The target is a bacterial secreted protein, or possibly one domain of it.

Target sequence: MTFVTAIATLLLSQSLTNNEYATIQGELIYPSDYTPAQKVCAEDIFTKKEYCMETRQEQRSYQLQLPPKTYFVFALACSESYEKDIVCQDEYLEKRAYYTDHVICGFTAECGQITTGTPIPVKVEPGANILKIDPQNWYSK

Starting binder sequence: MKSLEELIEDLEDDIKFSAITVWRVDRIKKYVKKKHGINLDDLYKEFVKLKEKQFEKGISEEIEEEMKEVARKIIKIIKENQ

Co-folded model of the target and the binder:
Amino acid sequence: MTFVTAIATLLLSQSLTNNEYATIQGELIYPSDYTPAQKVCAEDIFTKKEYCMETRQEQRSYQLQLPPKTYFVFALACSESYEKDIVCQDEYLEKRAYYTDHVICGFTAECGQITTGTPIPVKVEPGANILKIDPQNWYSK
Amino acid sequence: MKSLEELIEDLEDDIKFSAITVWRVDRIKKYVKKKHGINLDDLYKEFVKLKEKQFEKGISEEIEEEMKEVARKIIKIIKENQ
């Protein structure tokens, strides 16, 4: 009992301490032959704090490390004709694409009729690694 | 509108989670220049060069730590001038 209790206590204590982070990952599919530079953010749905990363042109995936909370995930794309620097300036980040029910269903006519394009809350637990959170809804209103 | 204290807390969080962006550094740079006359242009340029290096060479612990150190210097300068 003491040995098992001590191990469980140490592992639980280390797990809670070592698992202050969670990870969200996904793909950056853009409706164009060229994938623009983007800013990918997870926004805490309660505090509105954003955890963001910047992607280069032709980068097709992202990975965010963040505290274990609940987020809306979105991407901002650099203007399509912009061929410039590695990091896109804010004034050229115009359209926002969320991870939505439409993304999960797919971009078919049937899915367009049954989905609302509503951003999906992504709850992440300590130490979680959530995949396929694809902020690809570029044409929602 | 965010206060300087809130902007610093956001940057400290970004350091903790390896999520520092050029956008965040630029916003802090502009704020402290306007409100406090603090010039962070050289540190901003250093951060941008590190981000460009990361895009060219890929993510590494060395480059991430260099970017965090720039952010820590920014925080130190701001706190020393309050």

All structures and effects described here are computed predictions, judged at the binding interface, and none has been measured.

## Mutant 1

What happens if the starting binder, the first parent sequence, takes Asp13 to Lys, Val22 to Leu and Phe55 to Tyr?

Result: Predicted binding is far weaker. In the parent, Asp13 hydrogen-bonds to target Tyr51, Val22 rests against target Glu54 and Val87, and Phe55 lies against target Glu54, Thr55, Arg56, Ile86 and Val87. The mutant cannot be placed reliably, so any of these sites could be responsible.

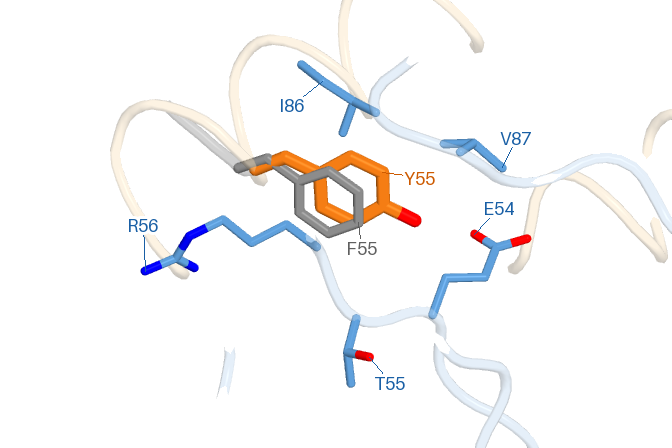
Phe55 to Tyr, overlaid on the parent's pose, with the old side chain gray, the new one orange, and target Glu54, Thr55, Arg56, Ile86 and Val87 blue. In every panel, a dashed line is a polar contact in that particular model; the text follows the consensus of the predictions, so the two can differ.

## Mutant 2

How does the binder fare with Phe17 to Arg, Ala19 to Leu and Phe55 to Tyr?

Result: It ranks far worse, with no dependable binding position. Phe17, in the first helix, normally meets target Tyr21, Tyr51, Gln65, Leu66 and Pro67. A charge may suit this largely hydrophobic patch poorly, though Tyr55 is again a suspect.

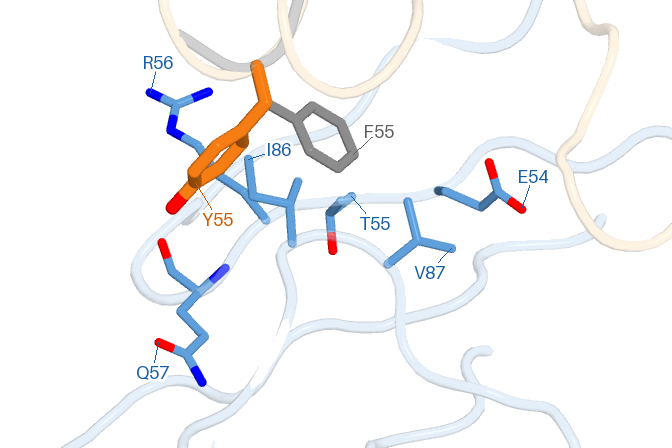
Phe55 to Tyr, overlaid on the parent's pose near target Arg56, Ile86 and Val87.

## Mutant 3

What follows from Thr21 to Asn and Trp23 to His?

Result: The pair is predicted to impair binding severely, leaving the pose uncertain. The parent's loop residue Thr21 sits against target Cys52 and Glu54, while Trp23 hydrogen-bonds to target Asp90 and, through its backbone, to Glu54. Either substitution could disturb this fit along the target strand.

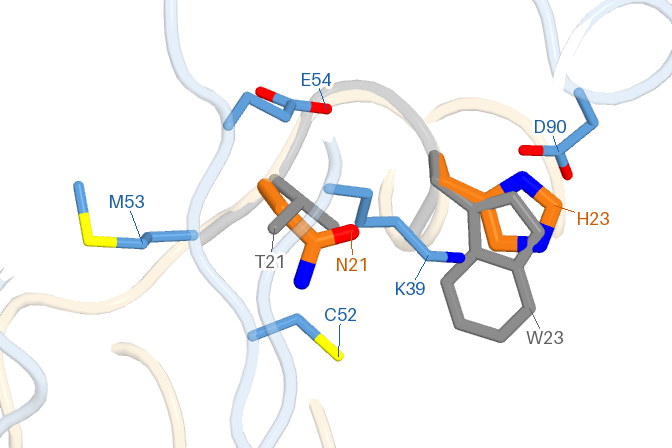
Thr21 to Asn and Trp23 to His, overlaid on the parent's pose near target Cys52, Glu54 and Asp90.

## Mutant 4

What is the effect of Lys16 to Met and Val22 to Lys?

Result: The mutant is predicted to bind much more weakly and has no clear pose. Methionine cannot keep Lys16's salt bridge to target Glu20, and lysine at the start of the second helix may fit poorly against target Val87.

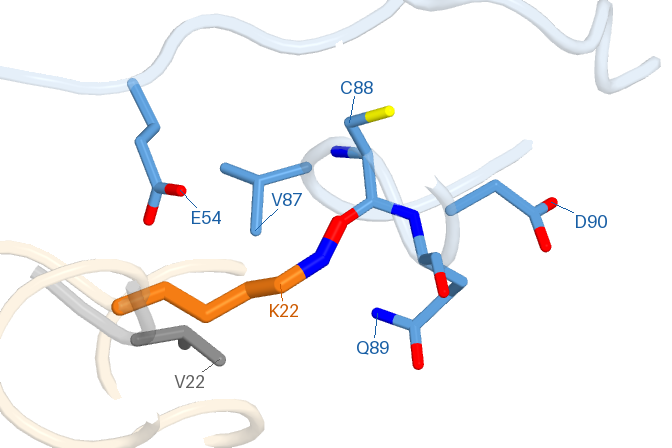
Val22 to Lys, with target Glu54, Val87 and Asp90.

## Mutant 5

How do Ala19 to Met, Arg24 to Lys and Phe55 to Val compare with the parent?

Result: Predicted binding is weaker. Met19 gains packing on target Cys52, Met53, Leu64 and Gln65, and Lys24, like the arginine, sits near the similarly charged target Lys49. Val55 only grazes target Ile86, so losing the ring's broad contact probably outweighs the gain.

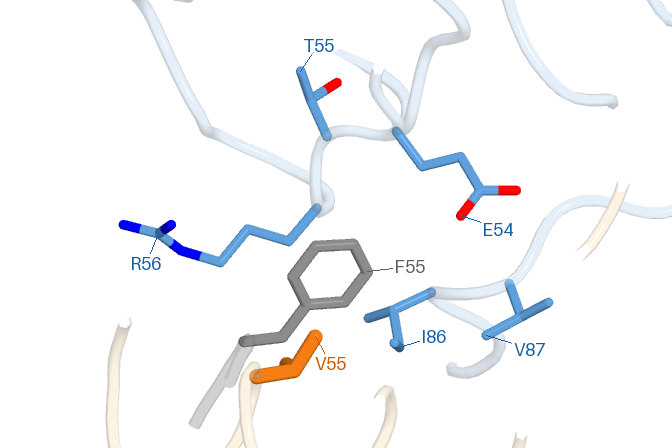
Phe55 to Val, with target Glu54, Arg56, Ile86 and Val87.

## Mutant 6

What comes of Lys16 to Glu, Phe17 to Tyr and Trp23 to Ser?

Result: Together they are predicted to improve binding greatly, and this becomes the parent sequence. Ser23 keeps the hydrogen bonds to target Glu54 and Asp90 and adds one to Lys39. Tyr17 still covers target Tyr21, Leu66 and Pro67, and binder Thr21 now reaches target Met53.

A small hydroxyl side chain may suit the charged site around position 23, but no substitution is isolated. The salt bridges of binder residues 14, 16 and 51 disappear, suggesting they are dispensable.

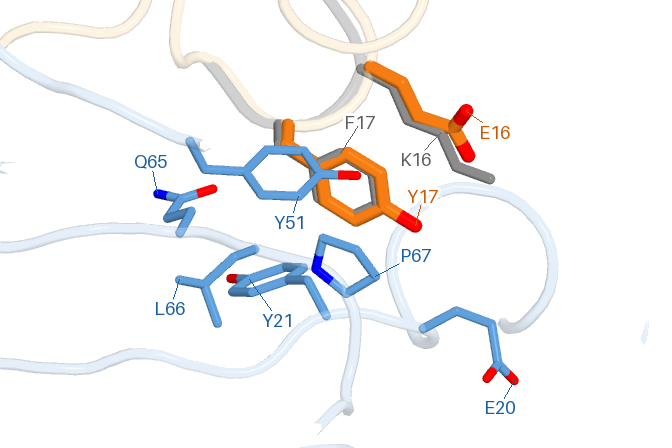
Phe17 to Tyr and Lys16 to Glu, with target Glu20, Tyr21, Leu66 and Pro67.

## Mutant 7

Where do Val22 to Tyr and Ser23 to Lys leave the new parent?

Result: The mutant ranks far worse, and its placement is unreliable. Both parent residues form backbone hydrogen bonds to target Glu54. Tyrosine may crowd that pairing, while lysine would bring positive charge toward target Lys39.

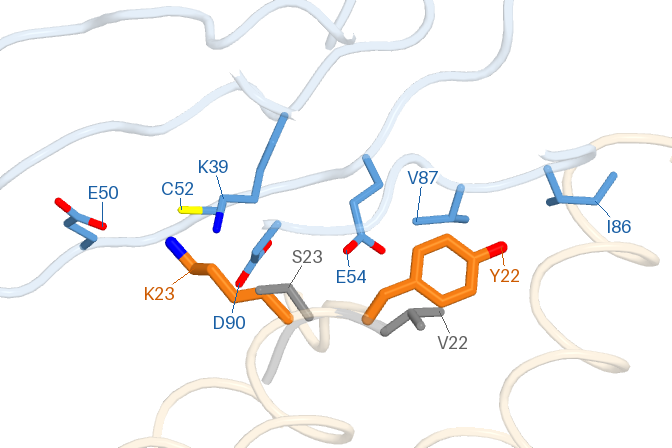
Val22 to Tyr and Ser23 to Lys, overlaid on the parent's pose near target Lys39, Glu54 and Val87.

## Mutant 8

What do Tyr17 to Leu and Ser23 to Thr do?

Result: They are predicted to diminish binding. Leu17 touches target Tyr21, Tyr51, Gln65 and Pro67 but loses Leu66, and binder Asp13 lets go of target Tyr51. Thr23 still bonds to target Lys39 and Glu54 but only packs against Asp90. Either the missing ring or the added methyl could explain the decline.

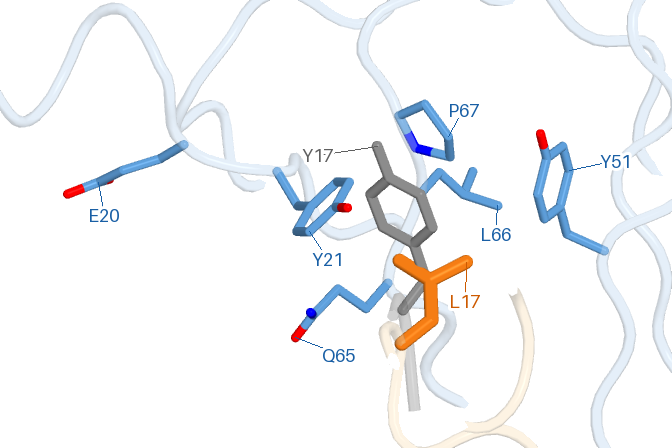
Tyr17 to Leu, with target Tyr21, Tyr51, Leu66 and Pro67.

## Mutant 9

How does the parent respond to Ser23 to His and Phe55 to Gln?

Result: Predicted binding is much weaker, and no trustworthy pose emerges. Histidine may not reproduce serine's bonds to target Lys39 and Asp90, and glutamine offers little nonpolar surface to target Ile86 and Val87.

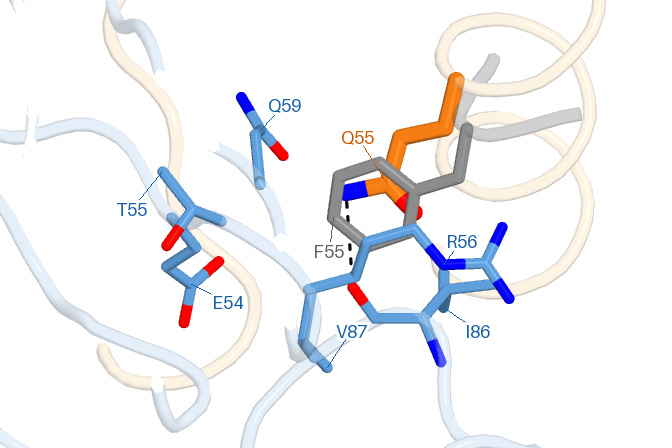
Phe55 to Gln, with target Arg56, Ile86 and Val87.

## Mutant 10

What changes with Asp10 to His and Ser23 to Pro?

Result: The pair is predicted to impair binding sharply, with the complex left ill-defined. Histidine removes the acid that pairs with target Lys49. Proline lacks both a hydroxyl and a backbone NH, so it probably cannot maintain Ser23's hydrogen bonds.

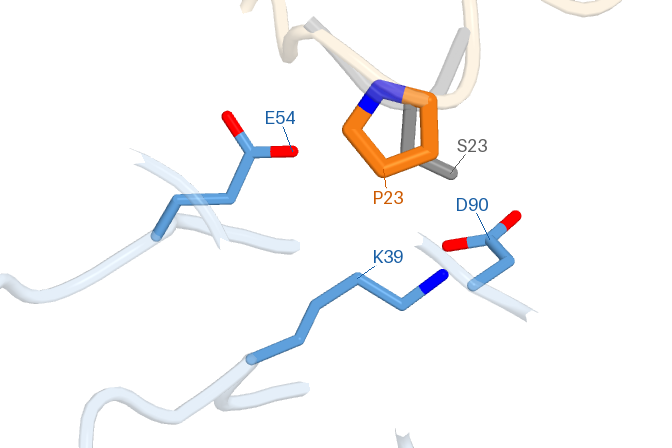
Ser23 to Pro, overlaid on the parent's pose near target Lys39, Glu54 and Asp90.

## Mutant 11

What is the outcome of Ser18 to Gln and Glu56 to Lys?

Result: The mutant is predicted to bind more tightly and becomes the parent sequence. Gln18 only brushes target Gln65, as serine did. Glu56 hardly reached target Arg56, whereas Lys56, in the third helix, lies against target Asp85, where positive charge plausibly helps. Binder Val48 and Lys51 also gain contact with target Gln89 and Val87 respectively, although Ser23 loses its bond to target Asp90.

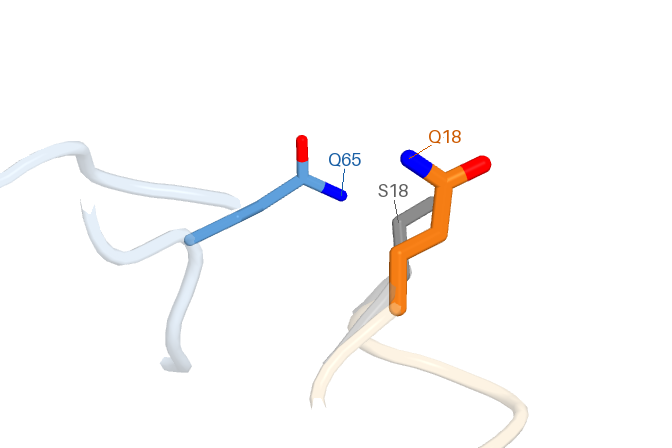
Ser18 to Gln, with target Gln65.

## Mutant 12

How do Thr21 to Met and Phe55 to Glu affect this parent?

Result: Predicted binding falls steeply, and the binder finds no convincing position. Methionine may be too long for threonine's place against target Cys52, Met53 and Glu54. Glutamate would replace a hydrophobic ring with negative charge beside target Glu54 and Asp85.

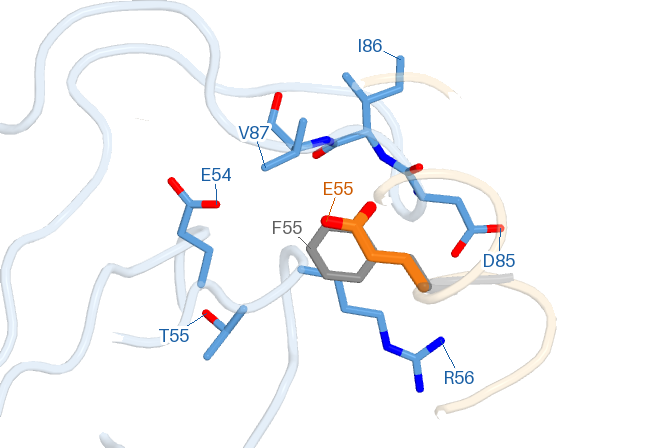
Phe55 to Glu, overlaid on the parent's pose near target Glu54, Asp85, Ile86 and Val87.

## Mutant 13

What happens with Thr21 to Gly and Lys56 to Ile?

Result: The mutant ranks far worse, and the binder shifts on the target. Gly21 makes only faint contact with target Cys52 and Glu54, and Ile56 loses target Asp85. Packing against target Tyr51, Val87 and Gln89 also thins, suggesting that one or both original side chains help hold the binder in register.

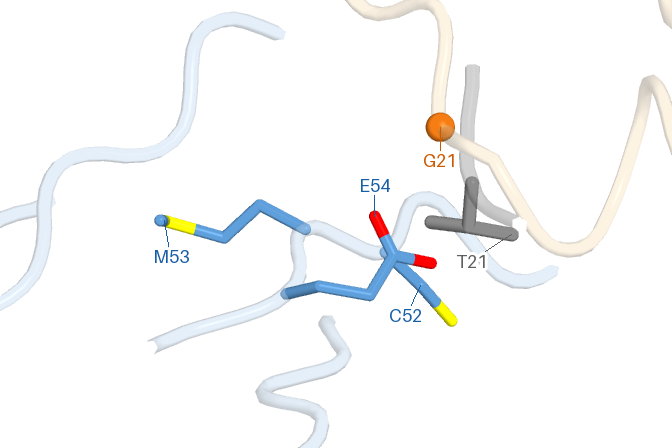
Thr21 to Gly, with target Cys52, Met53 and Glu54.

## Mutant 14

What results from Asp14 to Asn and Arg27 to Lys?

Result: The pair is predicted to boost binding and is kept in the parent sequence. Asp14 merely skimmed target Lys49 and Glu50, whereas Asn14 hydrogen-bonds to the Glu50 backbone, and binder Ala19 settles against target Tyr51. Neither residue at position 27 makes lasting contact, so the neutral amide, which can donate a hydrogen bond, is the likelier cause.

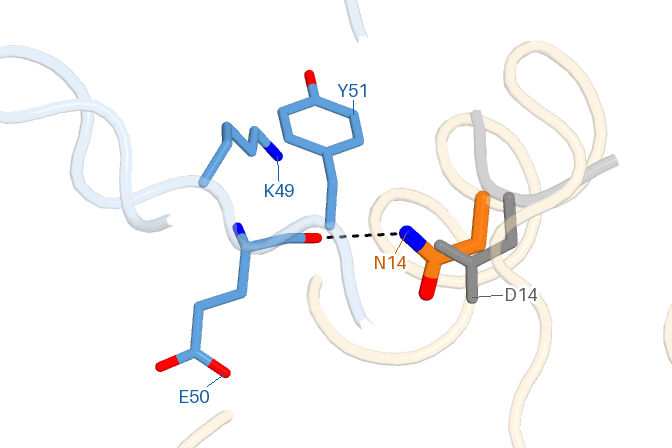
Asp14 to Asn, with target Lys49, Glu50 and Tyr51.

## Mutant 15

How does the binder do with Asp26 to Asn, Tyr31 to Ala and Glu52 to Lys?

Result: It is predicted to bind more weakly. Asn26 scarcely reaches target Gln89, and position 31 stays off the interface. Lys52 gains a salt bridge to target Asp85 but gives up Glu52's contact with target Ile86 and its hydrogen bond to the Val87 backbone. Binder Phe55 and Lys56 both lose target Asp85, so the new bridge may cost more than it adds.

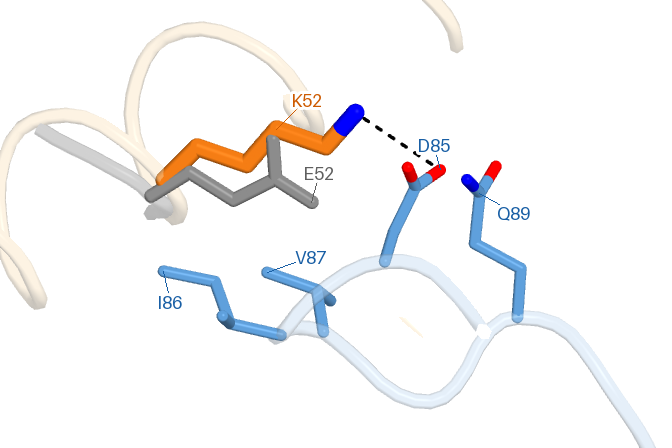
Glu52 to Lys, with target Asp85, Ile86 and Val87.

## Mutant 16

What follows from Val22 to Ile, Arg24 to Thr and Phe55 to Lys?

Result: Predicted binding is far weaker, with no reliable pose. Arg24 has only marginal contact with target Glu50, so the likelier causes are extra bulk at position 22 or losing the ring that covers target Ile86 and Val87.

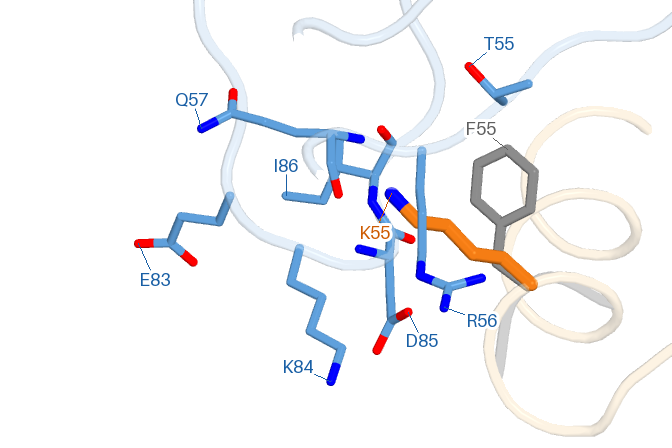
Phe55 to Lys, overlaid on the parent's pose near target Arg56, Asp85 and Ile86.

## What the predictions favor

Mutant 14 is the best design overall, ranking far better than the start with a confidently predicted interface. It carries Asp14 to Asn, Lys16 to Glu, Phe17 to Tyr, Ser18 to Gln, Trp23 to Ser, Arg27 to Lys and Glu56 to Lys.

Final sequence: MKSLEELIEDLEDNIEYQAITVSRVDKIKKYVKKKHGINLDDLYKEFVKLKEKQFKKGISEEIEEEMKEVARKIIKIIKENQ

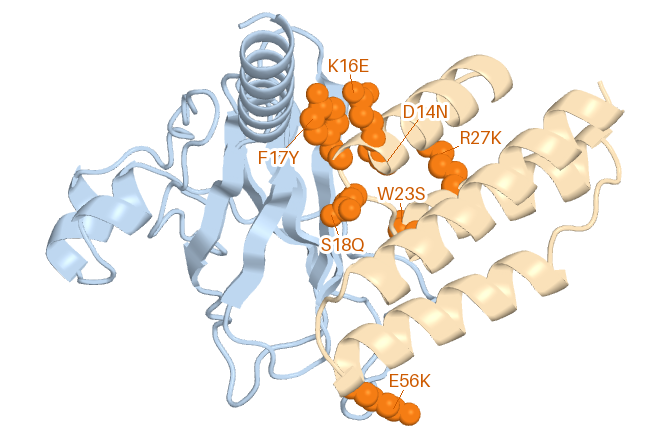
The final complex, with the target pale blue, the binder pale orange and side chains that differ from the start as orange spheres.

In the binder's first helix, the predictions favor an aromatic residue at 17 against target Tyr21, Tyr51, Leu66 and Pro67. Around it, Asp10 pairs with target Lys49, Asp13 bonds to target Tyr51, and an amide at 14 bonds to the target Glu50 backbone.

At the center, they favor compact side chains: Thr21 along target Cys52 to Glu54, Val22 against target Val87, and Ser23 bonding to target Lys39, with the backbones of 22 and 23 holding target Glu54. In the third helix, they favor Phe55 spanning target Glu54 to Arg56 and Asp85 to Val87, flanked by Glu52 at the target Val87 backbone and Lys56 beside target Asp85.

The changes to avoid are replacing Thr21 or Phe55, even with tyrosine at 55, enlarging Val22, dropping the ring at 17, and putting histidine, lysine or proline at 23. Every mutant with one of these ranks worse, although each also carries other substitutions, so the individual blame remains an inference.